# Matching an antibody Fv to a charged surface of the penicillinase repressor

The site on this gammaproteobacterial penicillinase repressor posed a problem of mixed chemistry. Arginines and lysines lay beside acidic and nonpolar groups, so an antibody had to cover the surface while compensating charged side chains for the water they lost. All structures and changes in binding described here were predicted, not measured.

Target sequence: MSNQGMSPAAMPVLGALEVTVLELVWAQPGISAKQVHETVGRERGVTLNTVQSTLDRLYRKALLEREKVSHAFRYRARVQRETLVAGMISALLGRFTDDNPSTVAAFVEATEQLDEDVVLALESELRARREQKQQ

Starting Fv: VH: QVQLVQSGAELKKPGASVKLSCKASGYTLTDYDYSWVKQATGQGLEWIGEINPYLGFAYYNEKFKGRATLTADKSTSTAYMELRSLRSEDSAVYFCARIDYANLSTIWGTGTTVTVSS VL: DIQMTQSPSSLSASVGDRVTITCKASDHILISVAWYQQKPGQAPRLLISGAFNLQTGVPSRFSGSGTGKDYTLTISSLQPEDFATYYCQQLFDDPRTFGGGTKVEIK

The two are predicted to dock like this:
């Protein structure tokens, strides 16, 4: 990903390569940079060094944890995929809905056109957050 | 004992370079990251960058990229920051800090005063 | 860059007072916030990491709270040794920016 800082860093916005690498870590907990590179290196211009720096940046963002095994790190995700996606949606909505209920209505209307699995994941996250607030 | 020892004060002229050191003691240099922070007299803290000496990556605040270079020497257990093309606004105390991402802790060095004057 | 807007810039308080310092991030930072104490002529000292985690050796009168963009450092009963300048720092994205600082002075 060539420009992760093209605007003020918007959390939880991730670059294309960061998302690709994170997807691989979710699929193979304990994956190494070499193993990630074996998968994504087929794309022109993605070097092992780039993969290592991408994993390091995700780790420094607290999205990964790591363990030093022999002479290399093995990486695991700290956040489940569904939780991160739900958090990203929640953060985005907060940016646009502070004082405009019509934005919330437009978002709800748009979600009706999403895949049912995405809608169910969103409902589950919203219910969990409401239950935490009532404790 | 766990320490991060910084080099002594520097007096420089505009246009010169300075290379500051930050020596790790009581632990392995490459187990941690090291950040560098500027504090001009009476001012707040400004992040310069961070080096990962194990992987060899350095990350920079864009304000300092091109003038600052972060390095580490495993054989001497020392992290370095070189700042080139010094100006009077570079006069400040420069801190290094050891970052432990696993335990979410930070240890600061004592700081090195750099004075840039003609 | 993620900006950290810290307030107040200074405050006067008496021993025993409850002190509250806030930092607002310009974007969400996933509780990746540290709080530091700095006395004149000294290096900063880490008080709290991860928005909530009190560091070893830091008195329990210090606490952190917050989520999303809004974070707070609280000193429940100010002591003479607490008169210092306090900084927040976001640790989510580079550059790892600091708040402008809060100088806590004796009243």
């Amino acid at each position: 990903m060539s420009n992760q800082g093209m605007s003020p860093a918007a959390m939880p916005v991730l670059g294309a390569l960061e998302v690709t690498v994170l997807e691989l870590v979710w699929a193979q907990p304990g994956i190494s940079a070499k193993q990630v590179h074996e998968t994504v290196g087929r794309e022109r211009g993605v070097t092992l060094n780039t993969v290592q720096s991408t994993l390091d940046r995700l780790y420094r963002k607290a999205l990964l944890e790591r363990e030093k095994v022999s002479h290399a790190f093995r990486y695991r995700a700290r956040v489940q995929r569904e939780t991160l996606v739900a958090g990203m949606i929640s953060a985005l909505l907060g940016r646009f809905t502070d004082d405009n209920p019509s934005t919330v209505a437009a978002f709800v209307e748009a979600t009706e056109q999403l895949d049912e699995d995405v809608v169910l994941a969103l409902e589950s996250e919203l219910r969990a957050r409401r239950e935490q607030k009532q404790q | 004992q766990v320490q991060l020892v910084q080099s002594g004060a520097e007096l420089k002229k505009p246009g010169a370079s300075v290379k500051l050191s930050c020596k790790a003691s009581g632990y392995t240099l490459t187990d941690y990251d090291y950040s560098w922070v500027k504090q001009a007299t009476g001012q707040g803290l400004e992040w310069i960058g961070e080096i990962n000496p194990y992987l060899g990556f350095a990350y920079y605040n864009e304000k300092f990229k091109g003038r600052a270079t972060l390095t580490a020497d495993k054989s001497t257990s020392t992290a370095y920051m070189e700042l080139r093309s010094l100006r009077s606004e570079d006069s400040a105390v420069y801190f290094c800090a050891r970052i432990d991402y696993a335990n979410l802790s930070t240890i600061w060095g004592t700081g090195t005063t750099v004075t840039v004057s003609s | 860059d993620i900006q950290m807007t810290q307030s107040p810039s200074s405050l006067s308080a008496s021993v025993g007072d409850r002190v509250t310092i806030t930092c607002k991030a310009s974007d969400h930072i996933l509780i990746s916030v540290a709080w530091y104490q700095q006395k004149p002529g000294q290096a900063p000292r880490l008080l709290i990491s991860g928005a909530f985690n009190l560091q070893t050796g830091v008195p329990s009168r210090f606490s952190g709270s917050g989520t999303g963009k809004d974070y707070t450092l609280t000193i429940s009963s100010l002591q003479p040794e607490d008169f210092a300048t306090y900084y927040c720092q976001q640790l989510f994205d580079d550059p790892r920016t600091f708040g402008g600082g809060t100088k806590v002075e004796i009243k």

Residues were numbered sequentially along each chain. Every round mutated the running best, initially the starting Fv.

## 1. VH E50W

VH E50W was predicted to be severely harmful. Glu50, in CDR-H2, had formed a salt bridge with target Arg60, and the variant could not be placed reliably. Lost charge, the bulk of the indole, or both may have been responsible.

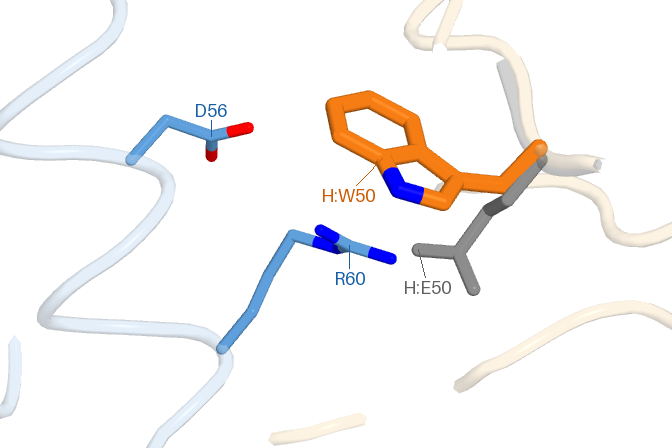
VH E50W is overlaid on the earlier pose, with the old side chain gray, the new one orange, and target Asp56 and Arg60 blue. In every panel, a dashed line is a polar contact in that particular model; some don't hold up in repeat predictions, and the text doesn't count them.

## 2. VL D94E

VL D94E underperformed the running best in silico by a wide margin. Asp94, in CDR-L3, had also paired with target Arg60. Glutamate kept the charge yet yielded no dependable complex, suggesting that one extra methylene could spoil the geometry.

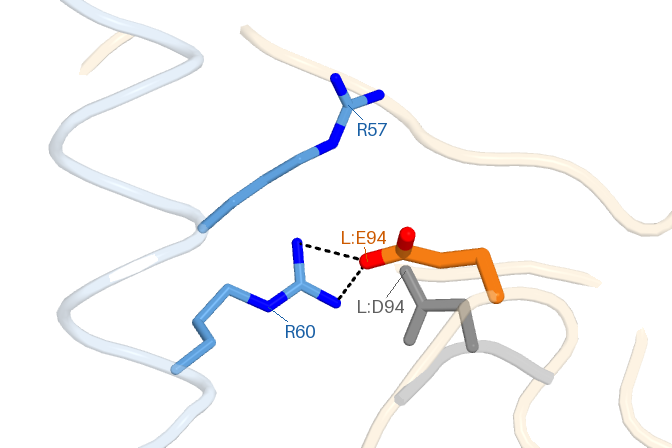
VL D94E is shown with target Arg57 and Arg60.

## 3. VL D93Q

The neighboring mutation, VL D93Q, was predicted to be harmful. Asp93 had made a salt bridge with target Lys61, whereas neutral glutamine held no lasting contact and the pose shifted. An amide was apparently a poor substitute for the carboxylate.

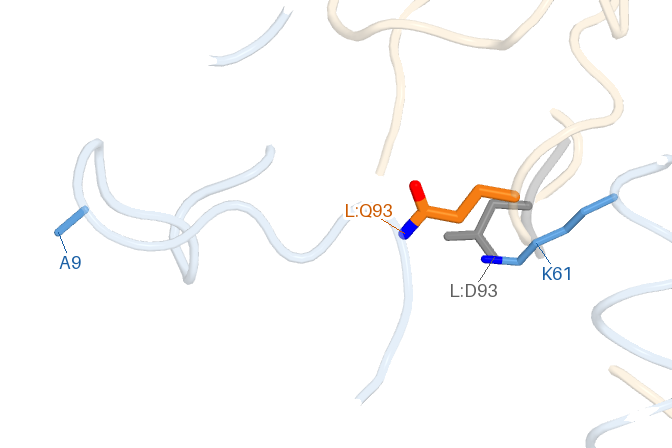
VL D93Q is shown with target Ala9 and Lys61.

## 4. VL D94R

With VL D94R, the Fv greatly underperformed in silico. An acidic partner of target Arg60 became a like charge, and no reliable pose emerged. Repulsion was plausible, although the glutamate result suggested that length mattered here too.

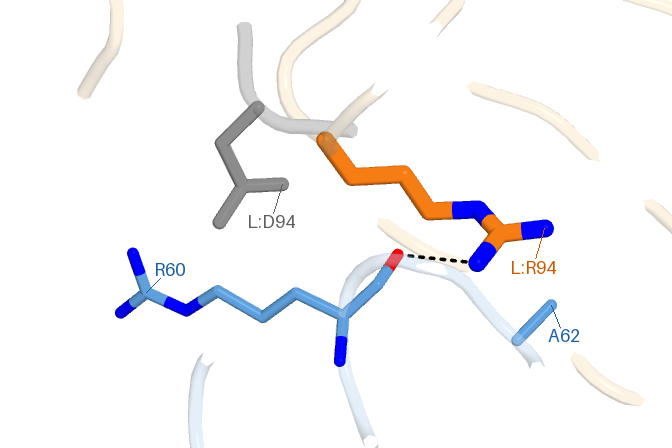
VL D94R appears beside target Arg60 and Ala62.

## 5. VH E50Q, Y54V and F57T

Together, the CDR-H2 mutations VH E50Q, Y54V and F57T were predicted to be very harmful. They removed the Glu50 charge and two rings: Tyr54 had rested against target Lys68 and Phe73 and hydrogen-bonded to the His71 backbone, while Phe57 had covered target Asn49, Gln52 and Ser53. The new complex was too uncertain to interpret, and no single mutation could be blamed.

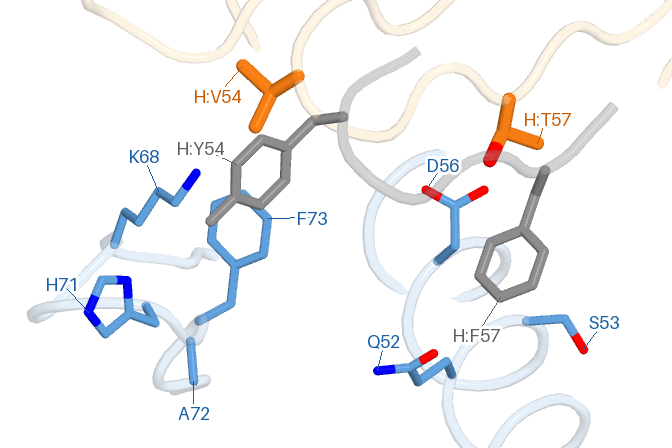
VH Y54V and F57T are shown with target Gln52, Ser53, Asp56, Lys68, His71, Ala72 and Phe73.

## 6. VL L91F

VL L91F was predicted to be harmless but brought no gain. Leu91, in CDR-L3, had only grazed target Arg60, and phenylalanine found no steady partner, consistent with a peripheral position.

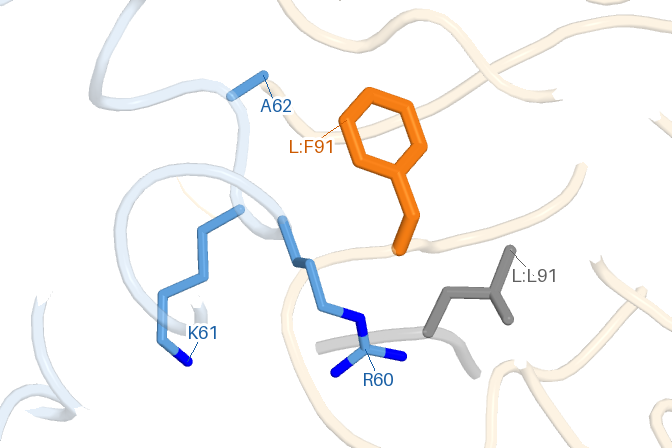
VL L91F appears with target Arg60, Lys61 and Ala62.

## 7. VL L91H

VL L91H roughly matched the running best in silico. Histidine lay against target Val13 in a shifted pose, with new hydrogen bonds from VH Tyr59 and Tyr101 to target Arg57, and from the VL Phe52 backbone to target Arg95. These added contacts did not explain the unchanged outcome, and the starting Fv remained the running best.

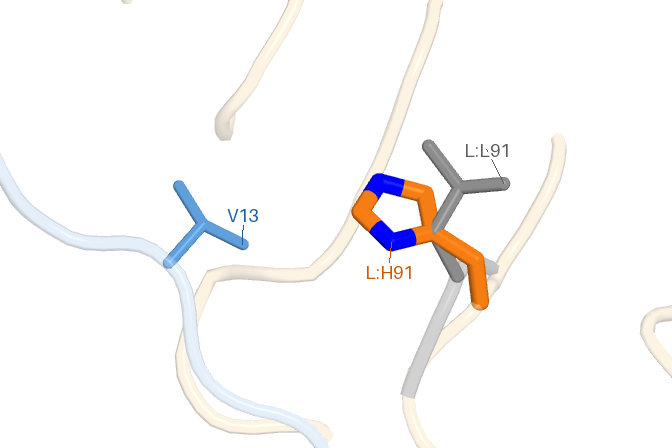
VL L91H is shown near target Val13, with the old binder laid onto the new pose.

## 8. VH F57Y and Y59R with VL L30F

The combination of VH F57Y, VH Y59R and VL L30F underperformed badly in silico. VH Tyr59, near Phe57 in CDR-H2, had hydrogen-bonded to target Asp56 and leaned on Arg57 and Arg60, while Leu30 of CDR-L1 had touched target Met11. Adding arginine beside two target arginines may have caused repulsion, but three mutations and no trustworthy pose left the cause unresolved.

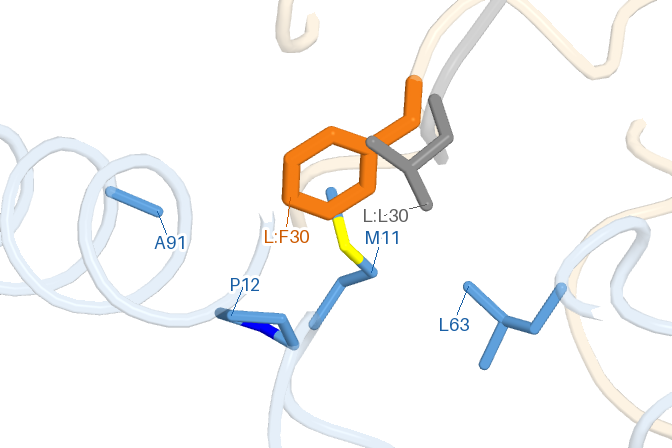
VL L30F is overlaid on the earlier pose with target Met11, Pro12, Leu63 and Ala91.

## 9. VH D33Y, Y59F and Y101I

VH D33Y, Y59F and Y101I were jointly predicted to be highly harmful. The first, in CDR-H1, removed a like charge near target Asp56, and the second deleted a hydroxyl bonded to that residue. The third replaced a CDR-H3 tyrosine that had contacted target Tyr59 and hydrogen-bonded to Arg60. Those losses perhaps outweighed any relief of repulsion, though no credible complex was available to show it.

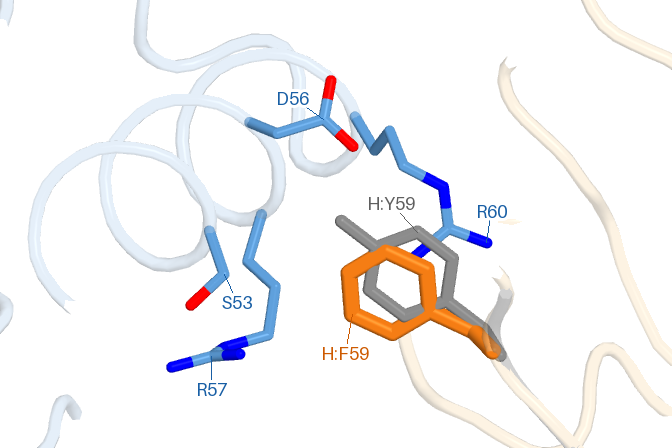
VH Y59F is overlaid on the earlier pose with target Ser53, Asp56, Arg57 and Arg60.

## 10. VH A102S

VH A102S outperformed the starting Fv in silico and became the running best. Ala102, in CDR-H3, had scarcely reached target Tyr59, whereas serine hydrogen-bonded through its backbone to target Arg78. The pose shifted and CDR-H1 engaged: VH Thr30 hydrogen-bonded to target Lys68, while target Arg66 gained a hydrogen bond to the VH Asp31 backbone and a salt bridge with VH Asp33. The benefit probably owed much to this wider rearrangement.

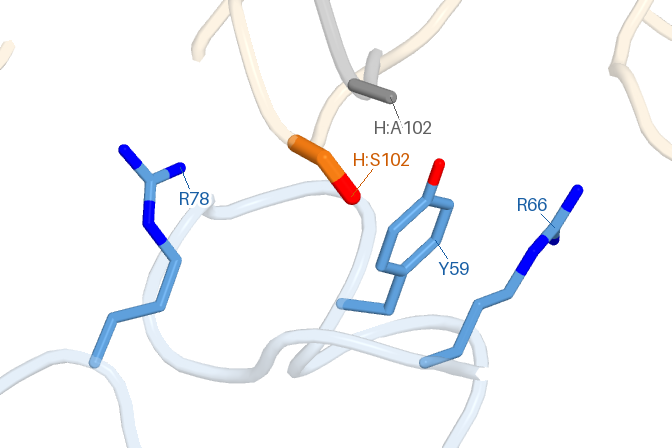
VH A102S is shown with target Tyr59, Arg66 and Arg78.

## 11. VH D31A

On this new background, VH D31A was predicted to be harmful. Asp31 had held target Lys68 in a salt bridge, besides its backbone bond to Arg66, and alanine kept neither. As the pose moved, VH Thr30 lost target Lys68, VH Tyr54 lost its packing against target His71, and VH Asp33 switched from target Arg66 to Arg60. The acid therefore seemed to help anchor the loop.

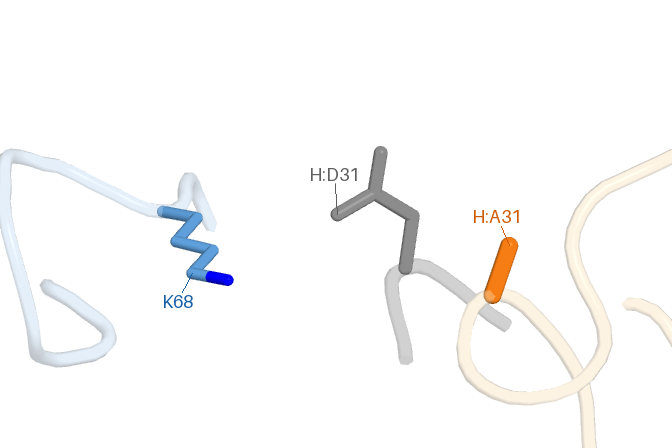
VH D31A appears beside target Lys68.

## 12. VH F57L

VH F57L was predicted to be helpful and joined A102S in the running best. Phe57 had spread across target Asn49, Gln52, Ser53 and Asp56, while leucine touched only the last two. Elsewhere, VH Leu104 met target Arg78 and VL His28 left target Ala10. The smaller side chain may have seated better against the helix, although the contacts alone did not establish why.

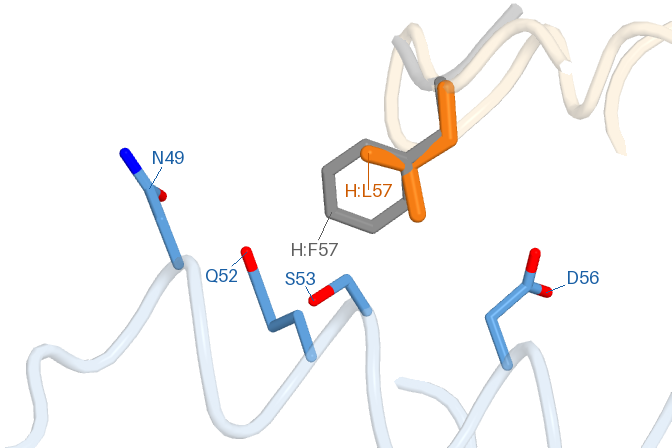
VH F57L is shown with target Asn49, Gln52, Ser53 and Asp56.

## 13. VH N52E

VH N52E underperformed in silico and was discarded. Asn52, in CDR-H2, had hydrogen-bonded to target Asp56, whereas glutamate paired with target Arg66. VH Asp33 gained a salt bridge with target Arg60, but hydrogen bonds were lost from VH Asp31 to target Arg66 and from VH Asp100 and Tyr101 to target Tyr59. The new ion pairs apparently did not repay that disruption.

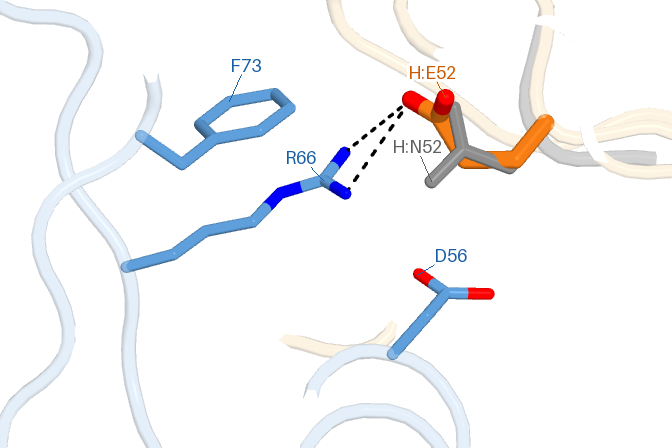
VH N52E appears with target Asp56, Arg66 and Phe73.

## 14. VL S32T, F52S and F92W

VL S32T, F52S and F92W together outperformed the running best in silico and were kept. In CDR-L3, Trp92 preserved the packing and backbone hydrogen bond with target Lys61 and exchanged Val13 for Leu14 and Leu63. VL position 32 still only brushed target Lys61 and Ala62, VL position 52 remained without a steady contact, and VH Leu55 lost target Phe73. Better nonpolar coverage by the indole was a plausible explanation, but no variant isolated it.

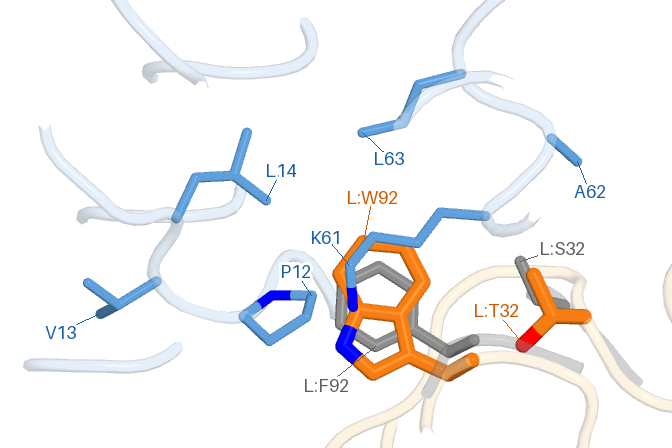
VL F92W and S32T are shown with target Pro12, Val13, Leu14, Lys61, Ala62 and Leu63.

## The resulting design and the target's preferences

The overall best carried VH F57L and A102S with VL S32T, F52S and F92W. It far outperformed the starting Fv in silico, with a confidently modelled interface.

Final Fv: VH: QVQLVQSGAELKKPGASVKLSCKASGYTLTDYDYSWVKQATGQGLEWIGEINPYLGLAYYNEKFKGRATLTADKSTSTAYMELRSLRSEDSAVYFCARIDYSNLSTIWGTGTTVTVSS VL: DIQMTQSPSSLSASVGDRVTITCKASDHILITVAWYQQKPGQAPRLLISGASNLQTGVPSRFSGSGTGKDYTLTISSLQPEDFATYYCQQLWDDPRTFGGGTKVEIK

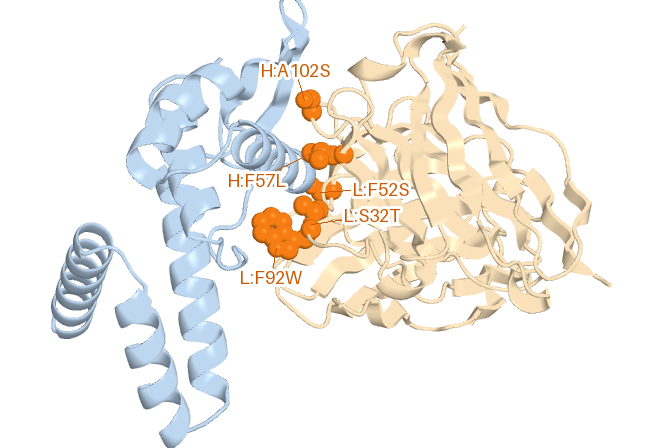
The final complex is shown with the target pale blue, the binder pale orange, and side chains that differ from the start as orange spheres.

The predictions favored precisely placed acids: VH Glu50 and VL Asp94 against target Arg60, and VH Asp31 and Asp33 against target Lys68 and Arg66. Aspartate was also preferred to glutamine at VL 93. Target Asp56 was met by neutral hydrogen-bond donors, VH Asn52 and Tyr59.

Around these polar contacts, the predictions favored leucine over phenylalanine at VH 57 and serine over alanine at VH 102. Aromatic packing came from VH Tyr54, VH Tyr101 and VL Trp92, although these positions, like VH 59, were varied only in combination. The changes to avoid, on this computed evidence, were removing the paired acids, lengthening or reversing the charge of VL Asp94, making VH 52 acidic, and replacing several interface aromatics at once.